Designing an antibody Fv against a DUF5615 domain-containing protein

The target, a DUF5615 domain-containing protein from Streptosporangiales: MNFLVDENLSPRVAELLTKAGHDAVHVRDLQATRAPDTTIMELAVADSRTIISADTDFGALLAHARATEPSVILVRELMELRPPDLVNVILANLEVLEQHLQTGAIAAFTTGGIRVRALPLR

The starting heavy (HC) and light (LC) variable domains, each numbered sequentially: VH: QVQLKESGPGLVAPSQSLSITCTVSGFSLTLRGVNWVRQPPGKGLEWLGMISISGNEYYNSALKSRLSISKDNSKSQVFLKMNSLHTDDTARYYCARSFGEAFDYWGQGTTLTVSS VL: DIQMTQSPASLSASVGETVTITCRASGNLDNSLAWYQQKQGKSPQLLVYYTSRLADGVPSRFSGSGSGTQYSLKINSLQPEDFGSYYCQHDNGEAVTFGGGTKLEIK

Predicted structure:
Amino acid sequence: MNFLVDENLSPRVAELLTKAGHDAVHVRDLQATRAPDTTIMELAVADSRTIISADTDFGALLAHARATEPSVILVRELMELRPPDLVNVILANLEVLEQHLQTGAIAAFTTGGIRVRALPLR
Amino acid sequence: QVQLKESGPGLVAPSQSLSITCTVSGFSLTLRGVNWVRQPPGKGLEWLGMISISGNEYYNSALKSRLSISKDNSKSQVFLKMNSLHTDDTARYYCARSFGEAFDYWGQGTTLTVSS
Amino acid sequence: DIQMTQSPASLSASVGETVTITCRASGNLDNSLAWYQQKQGKSPQLLVYYTSRLADGVPSRFSGSGSGTQYSLKINSLQPEDFGSYYCQHDNGEAVTFGGGTKLEIK
Repeated sequence: MNFLVDENLSPRVAELLTKAGHDAVHVRDLQATRAPDTTIMELAVADSRTIISADTDFGALLAHARATEPSVILVRELMELRPPDLVNVILANLEVLEQHLQTGAIAAFTTGGIRVRALPLR
Repeated sequence: QVQLKESGPGLVAPSQSLSITCTVSGFSLTLRGVNWVRQPPGKGLEWLGMISISGNEYYNSALKSRLSISKDNSKSQVFLKMNSLHTDDTARYYCARSFGEAFDYWGQGTTLTVSS
Repeated sequence: DIQMTQSPASLSASVGETVTITCRASGNLDNSLAWYQQKQGKSPQLLVYYTSRLADGVPSRFSGSGSGTQYSLKINSLQPEDFGSYYCQHDNGEAVTFGGGTKLEIK
């Protein structure tokens, strides 16, 4: 899958996803480390990438715009994990999530499970 | 309250083995990894290794042949074993909880002296 | 493995001064850089993580910055309780490395 890792997560997350056979970039690699969330969403759409972020504001932005893309993986509750552990949790669940994320979804990872909502949000 | 507490033998002869236990409270070892760090008297910090939430072990490459880290999640304990001790292994040994790529809580440390 | 060099090794300053401690790495750290304070006889305490984020309870007179191979900790308006040793730290996903430390003494 294609990923865009937000500034609030370590660039190591993108490196580990790439080692696992995905196409992942960090916002630093796009020279967008201080870009607004709306700019991050535009970059993700332009390159057909799913955003991975701890910033829950992406949900509000998607809802306000009635957007069908980009898909977002939210990991706020997991950001205290070391990057290899965080990536392993994501990878372990991609088979279940892949179709949802490809058609447009927000997937929130919590310590108790994953909540998936189809885009556009209502 | 998050707490980590190291306990170990204090004094050990050269060539013997070290075993130190880190007992944790206020969090689960299934939710945070634990690191081992030592500090020789008057010197800096040296990372020894860590055990992840899933039990994956990582070691300082210079020490890997002498180190073993394990844990018991149900007892909230992490174990450090170091073989073939030398006098320059004399240090204060800490365990510390992972917080992303940093360490947010540290034990008070326990002193190991390696002497004949 | 990445090597980390802190400078200066020791530093004396007066209360109210601003000091900067530098950590230089042998390779790109990708902003994975933390700072710790260790007071005499105590365990280290986290000050800064991910280059510039303050740990909970850390006074705003502390700030971190940097990128690539060079990182800094700045202490504005130095207080008597700020003396001690400071360490930078990196985790590359395989191994953790500490800098050699900086001893800060108050004049």

Nothing here was made or tested in a lab; all structures and binding effects are predictions.

1. Replacing HC L31D, HC S98P, LC N31S and LC D91T together is predicted to be very harmful. LC D91 had a salt bridge to target R82, which threonine cannot form, while the other positions only grazed the target. The variant cannot be placed reliably, so that bridge is just a suspect. The starting design remains the reference.

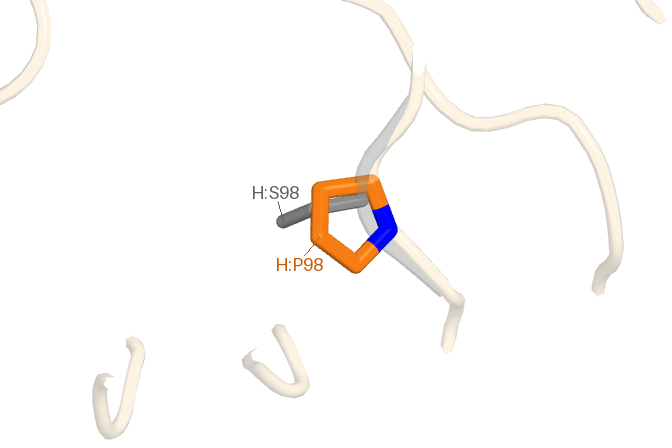
HC S98P laid onto the earlier pose, with old side chains gray, new ones orange and target residues blue, though none is near enough to draw here. Here and below, any dashes link polar atoms that lie close in one sampled model; only those that persist from model to model count as bonds in the text.

2. The combination HC R32N, LC N31E, LC R53N and LC G93Y is predicted to be strongly harmful. Asparagine cannot keep HC R32's salt bridge to target E80, and tyrosine adds bulk where the LC G93 backbone hydrogen-bonds to target R82. With no dependable model of the complex, either could be responsible.

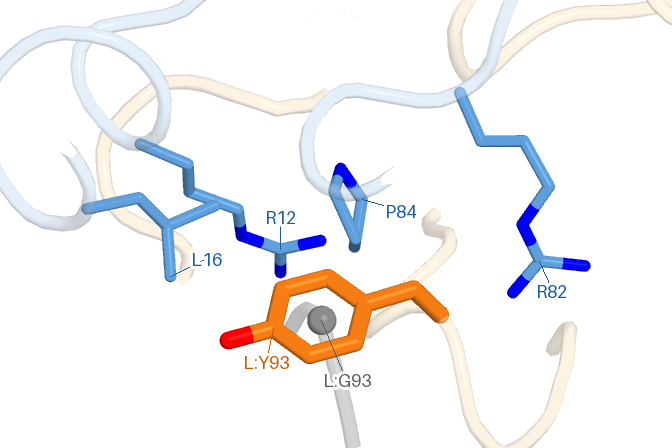
LC G93Y with target R12, L16, R82 and P84.

3. Together, HC I53L, HC G100A, LC D30L and LC G93L are predicted to be helpful. LC L93 keeps the backbone bond to target R82 and adds packing against R12, L16, P83 and P84. LC L30 gives up a salt bridge to target R28, but escapes the like charge of E15 and lies against P11 and R12.

   HC A100 retains the backbone bond to target E80, HC L53 touches D85 but no longer L81, and LC R53 gains a hydrogen bond to the target's N8 backbone. Added nonpolar contact may explain the gain, though no replacement is isolated. All four carry forward as the new reference.

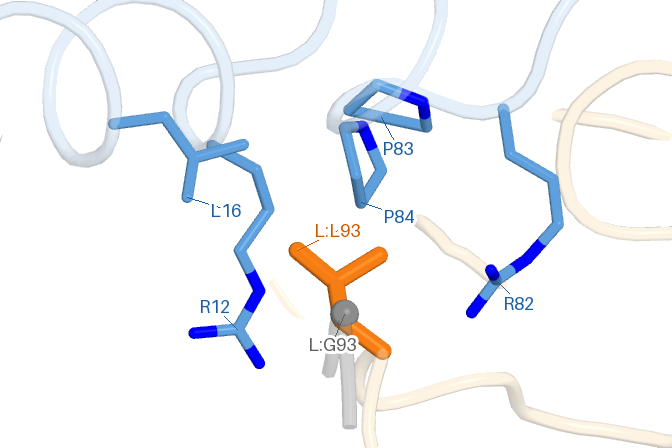
LC G93L with target R12, L16, R82, P83 and P84.

4. HC Y58M, HC S98F, HC F99V and LC L30M, as a set, are predicted to be very harmful. In the reference, HC S98 rests against target R82 and HC F99 against E80. Enlarging one and shrinking the other might spoil the loop's fit, but the modelled complex is too uncertain to tell.

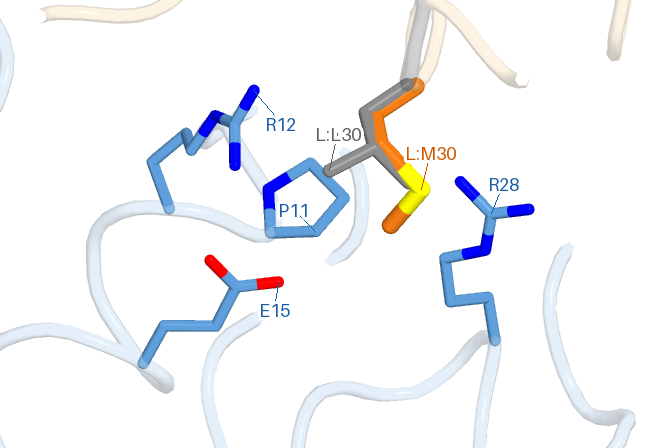
LC L30M laid onto the earlier pose, with target P11, R12, E15 and R28.

5. With HC S54T, HC Y58L, LC L30I and LC R53T, the change is predicted to be severely harmful, and no trustworthy pose emerges. The HC positions had only marginal contacts. Threonine is probably too short to keep LC R53's bond to target N8, and isoleucine reshapes the side chain beside target P11 and R12.

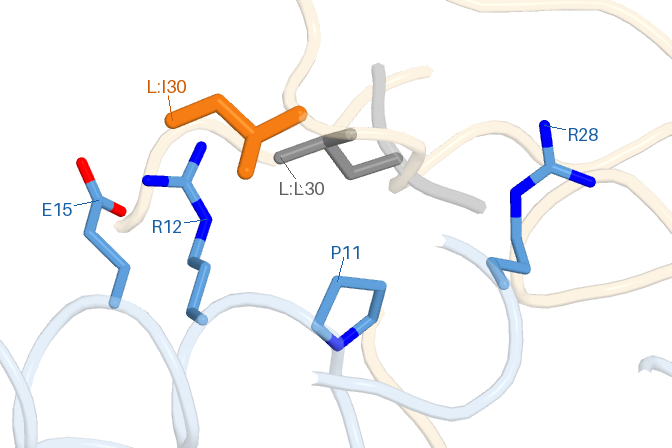
LC L30I with target P11, R12, E15 and R28.

6. Making HC L31S, HC F99K, HC F103M and LC L30E is predicted to be harmless, with no real gain. HC K99 stays against target E80 and adds a salt bridge. LC E30 trades nonpolar packing for the bridge to target R28, bringing back the like charge near E15. HC 31 remains peripheral and HC 103 has no lasting contact. Gains and losses may cancel, and the reference stands.

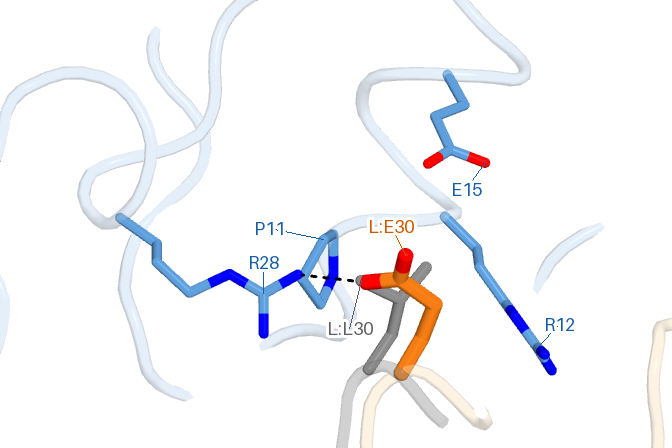
LC L30E with target P11, R12, E15 and R28.

7. On its own, LC L93V is predicted to be harmless. Valine keeps the backbone bond to target R82 and the contact with P84, while losing R12, L16 and P83. Leucine's longer reach therefore seems dispensable, but valine offers no advantage and is not adopted.

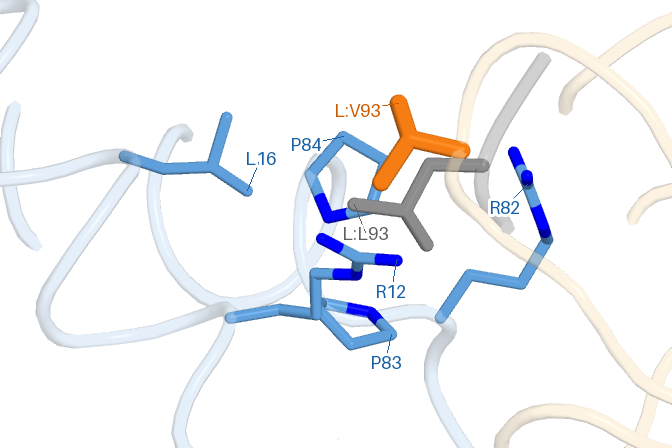
LC L93V with target R12, L16, R82, P83 and P84.

8. The set HC R32M, LC L30I, LC R53K and LC L93Y is predicted to be highly harmful. Methionine lacks the charge that paired HC R32 with target E80, and tyrosine may crowd the surface that leucine covered around target P84. The binder's placement becomes unreliable, leaving the cause open.

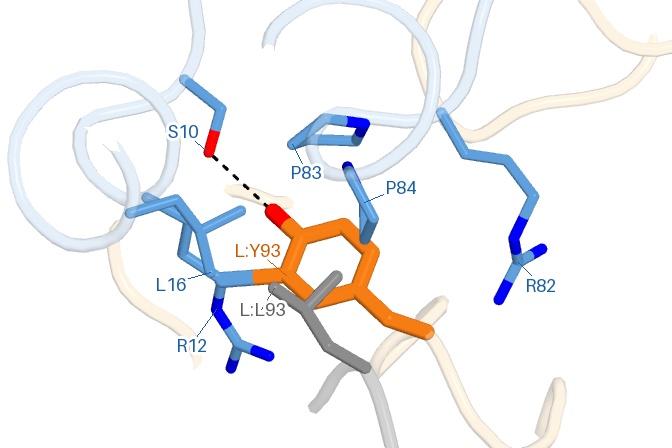
LC L93Y with target S10, R12, L16, R82, P83 and P84.

9. HC S54I alone is predicted to be very harmful. Serine brushed target D85, whereas isoleucine brushes N88. Such slight contacts do not explain the loss, although a bulky nonpolar group may suit this polar edge poorly.

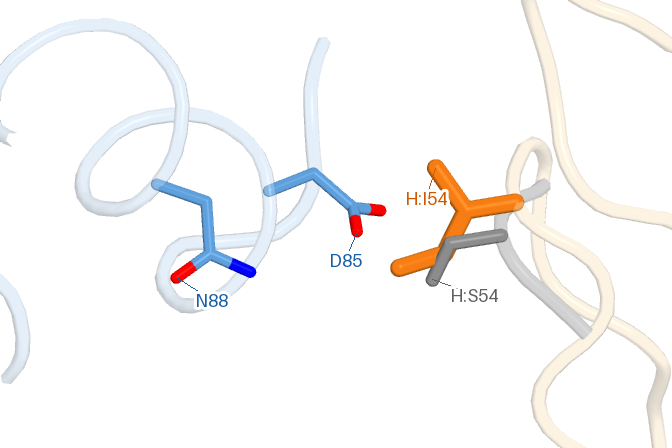
HC S54I with target D85 and N88.

10. Combining HC A100P, LC R53K, LC N92L and LC L93M is predicted to be strongly harmful. HC A100 made a backbone hydrogen bond with target E80, and proline both stiffens a loop and lacks an amide hydrogen. That is a plausible cause, but the LC replacements also alter contacts near target N8 and R12, and the pose is unresolved.

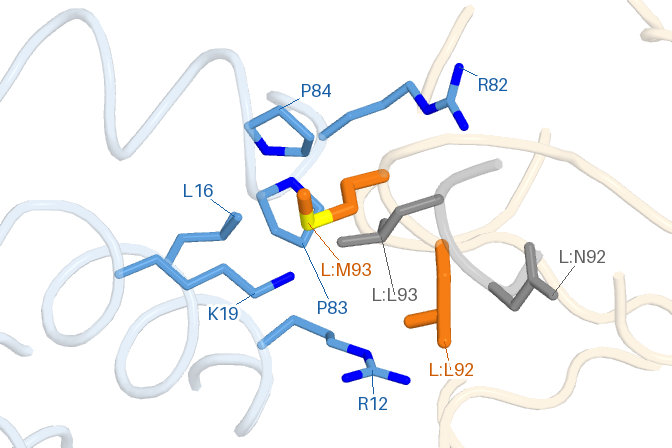
LC L93M and LC N92L with target R12, L16, K19, R82, P83 and P84.

11. Taken together, HC R32Y, HC L53Y, HC F99W and LC Y50R are predicted to be very harmful. Large rings replace the side chains against target E80 and D85, removing the E80 salt bridge. Arginine replaces a tyrosine that lay on target S10 and hydrogen-bonded to the L9 backbone. No credible complex remains to separate these effects.

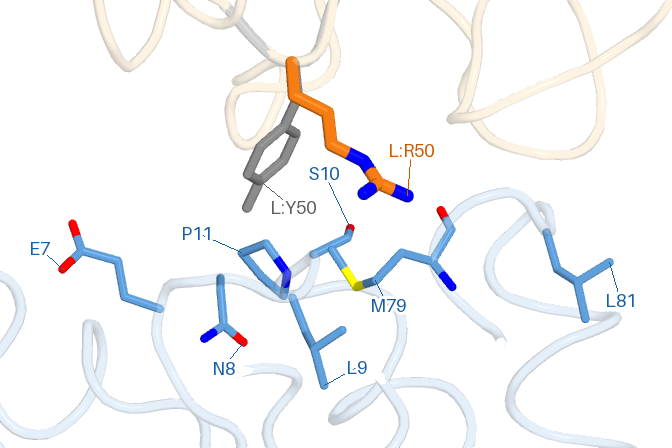
LC Y50R laid onto the earlier pose, with target E7, N8, L9, S10, P11, M79 and L81.

12. The single replacement HC S98D is predicted to be severely harmful. Serine sat against target R82, so an acid looks like a natural partner, yet the variant has no reliable binding pose. Since proline and phenylalanine also appeared here in harmful rounds, the site may need something small that preserves the loop's shape.

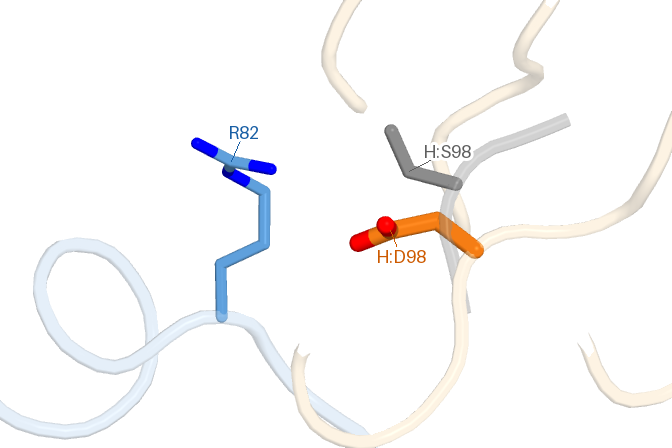
HC S98D with target R82.

13. LC D91E is predicted to be harmful. The salt bridge to target R82 survives, but LC L93 loses contact with target P83. Losing that contact cost nothing evident in round 7, so it may merely signal that the longer acid shifts the fit.

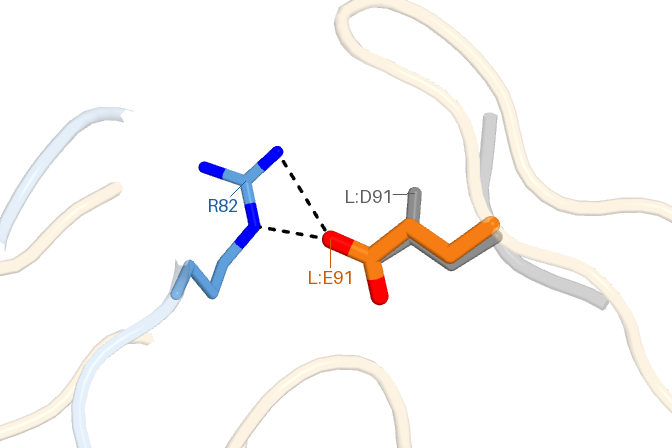
LC D91E with target R82.

14. By itself, LC N92Y is predicted to be very harmful, leaving the pose in doubt. Asparagine only skimmed target R12 in the reference, so lost contact explains little. Leucine here was also part of a harmful round, and a larger, less polar residue may disturb the loop between LC D91 and L93.

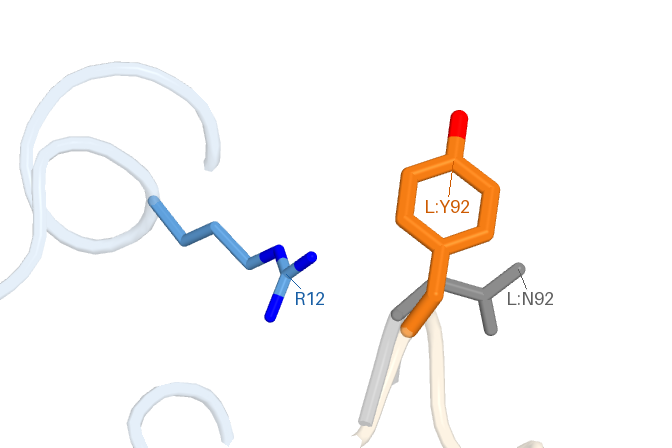
LC N92Y with target R12.

15. HC M50D is predicted to be strongly harmful. Methionine lay against target R82, and aspartate forms a salt bridge with it instead. That arginine already pairs with LC D91, so another acid may not repay the lost packing and the cost of shedding its water.

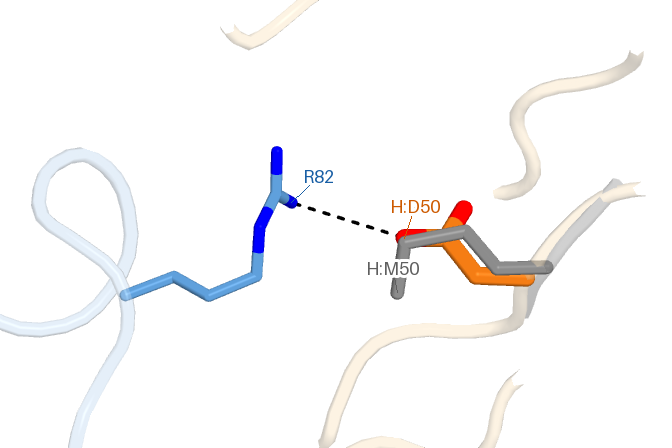
HC M50D with target R82.

16. Made alone, HC L31S is predicted to be helpful. Both leucine and serine scarcely reach target L81, so the contacts do not account for the gain; a small polar residue may simply suit the rim. The result hints that its companions in round 6 offset a benefit. This design becomes the reference.

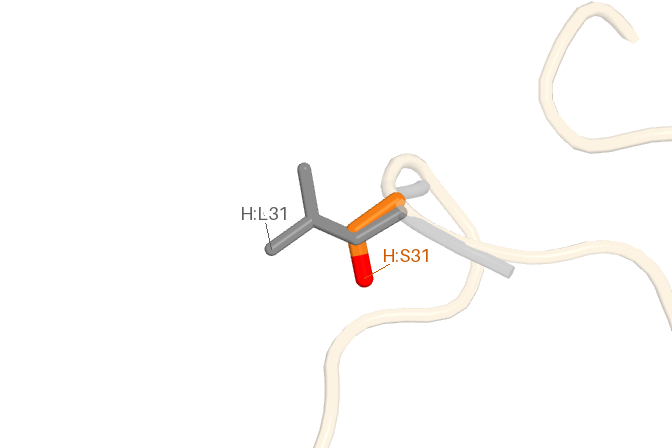
HC L31S, with no target residue near enough to draw.

17. The group HC S31G, HC R32N, HC F99W and LC L93I is predicted to be very harmful, with no convincing pose. The HC R32 salt bridge to target E80 is removed, and the neighboring ring at HC 99 grows. Every round replacing HC R32 fares badly, though none changes it alone.

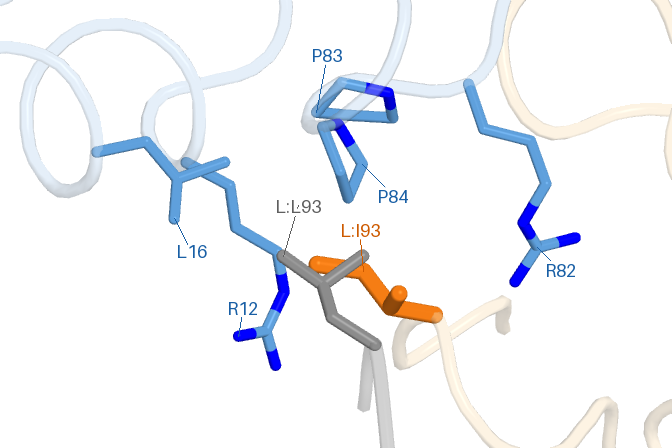
LC L93I with target R12, L16, R82, P83 and P84.

The best design is the round 16 reference, carrying HC L31S, HC I53L, HC G100A, LC D30L and LC G93L. Its interface is modelled with confidence, and it is predicted to be a large improvement on the start.

Its sequences: VH: QVQLKESGPGLVAPSQSLSITCTVSGFSLTSRGVNWVRQPPGKGLEWLGMISLSGNEYYNSALKSRLSISKDNSKSQVFLKMNSLHTDDTARYYCARSFAEAFDYWGQGTTLTVSS VL: DIQMTQSPASLSASVGETVTITCRASGNLLNSLAWYQQKQGKSPQLLVYYTSRLADGVPSRFSGSGSGTQYSLKINSLQPEDFGSYYCQHDNLEAVTFGGGTKLEIK

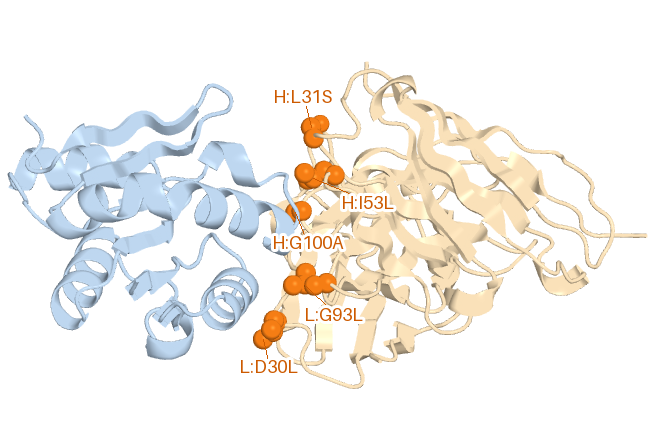
The final complex, target pale blue and binder pale orange, with side chains that differ from the start as orange spheres.

The predictions favor a binder built around target E80 and R82. For E80, that means arginine at HC 32, phenylalanine alongside at HC 99, and a backbone hydrogen bond from a small residue at HC 100. For R82, it means a short acid at LC 91, with uncharged packing from HC M50 and S98.

Around that core, the models favor leucine or valine at LC 93 against target P84, and serine at HC 31 and 54. With less direct evidence, they support keeping LC L30 by target R12, LC Y50 on S10, LC R53 by N8 and HC L53 against D85. They disfavor extra acids around target R82, a longer acid at LC 91, and bulk at HC 54 or LC 92, where even lightly contacting residues prove sensitive to replacement.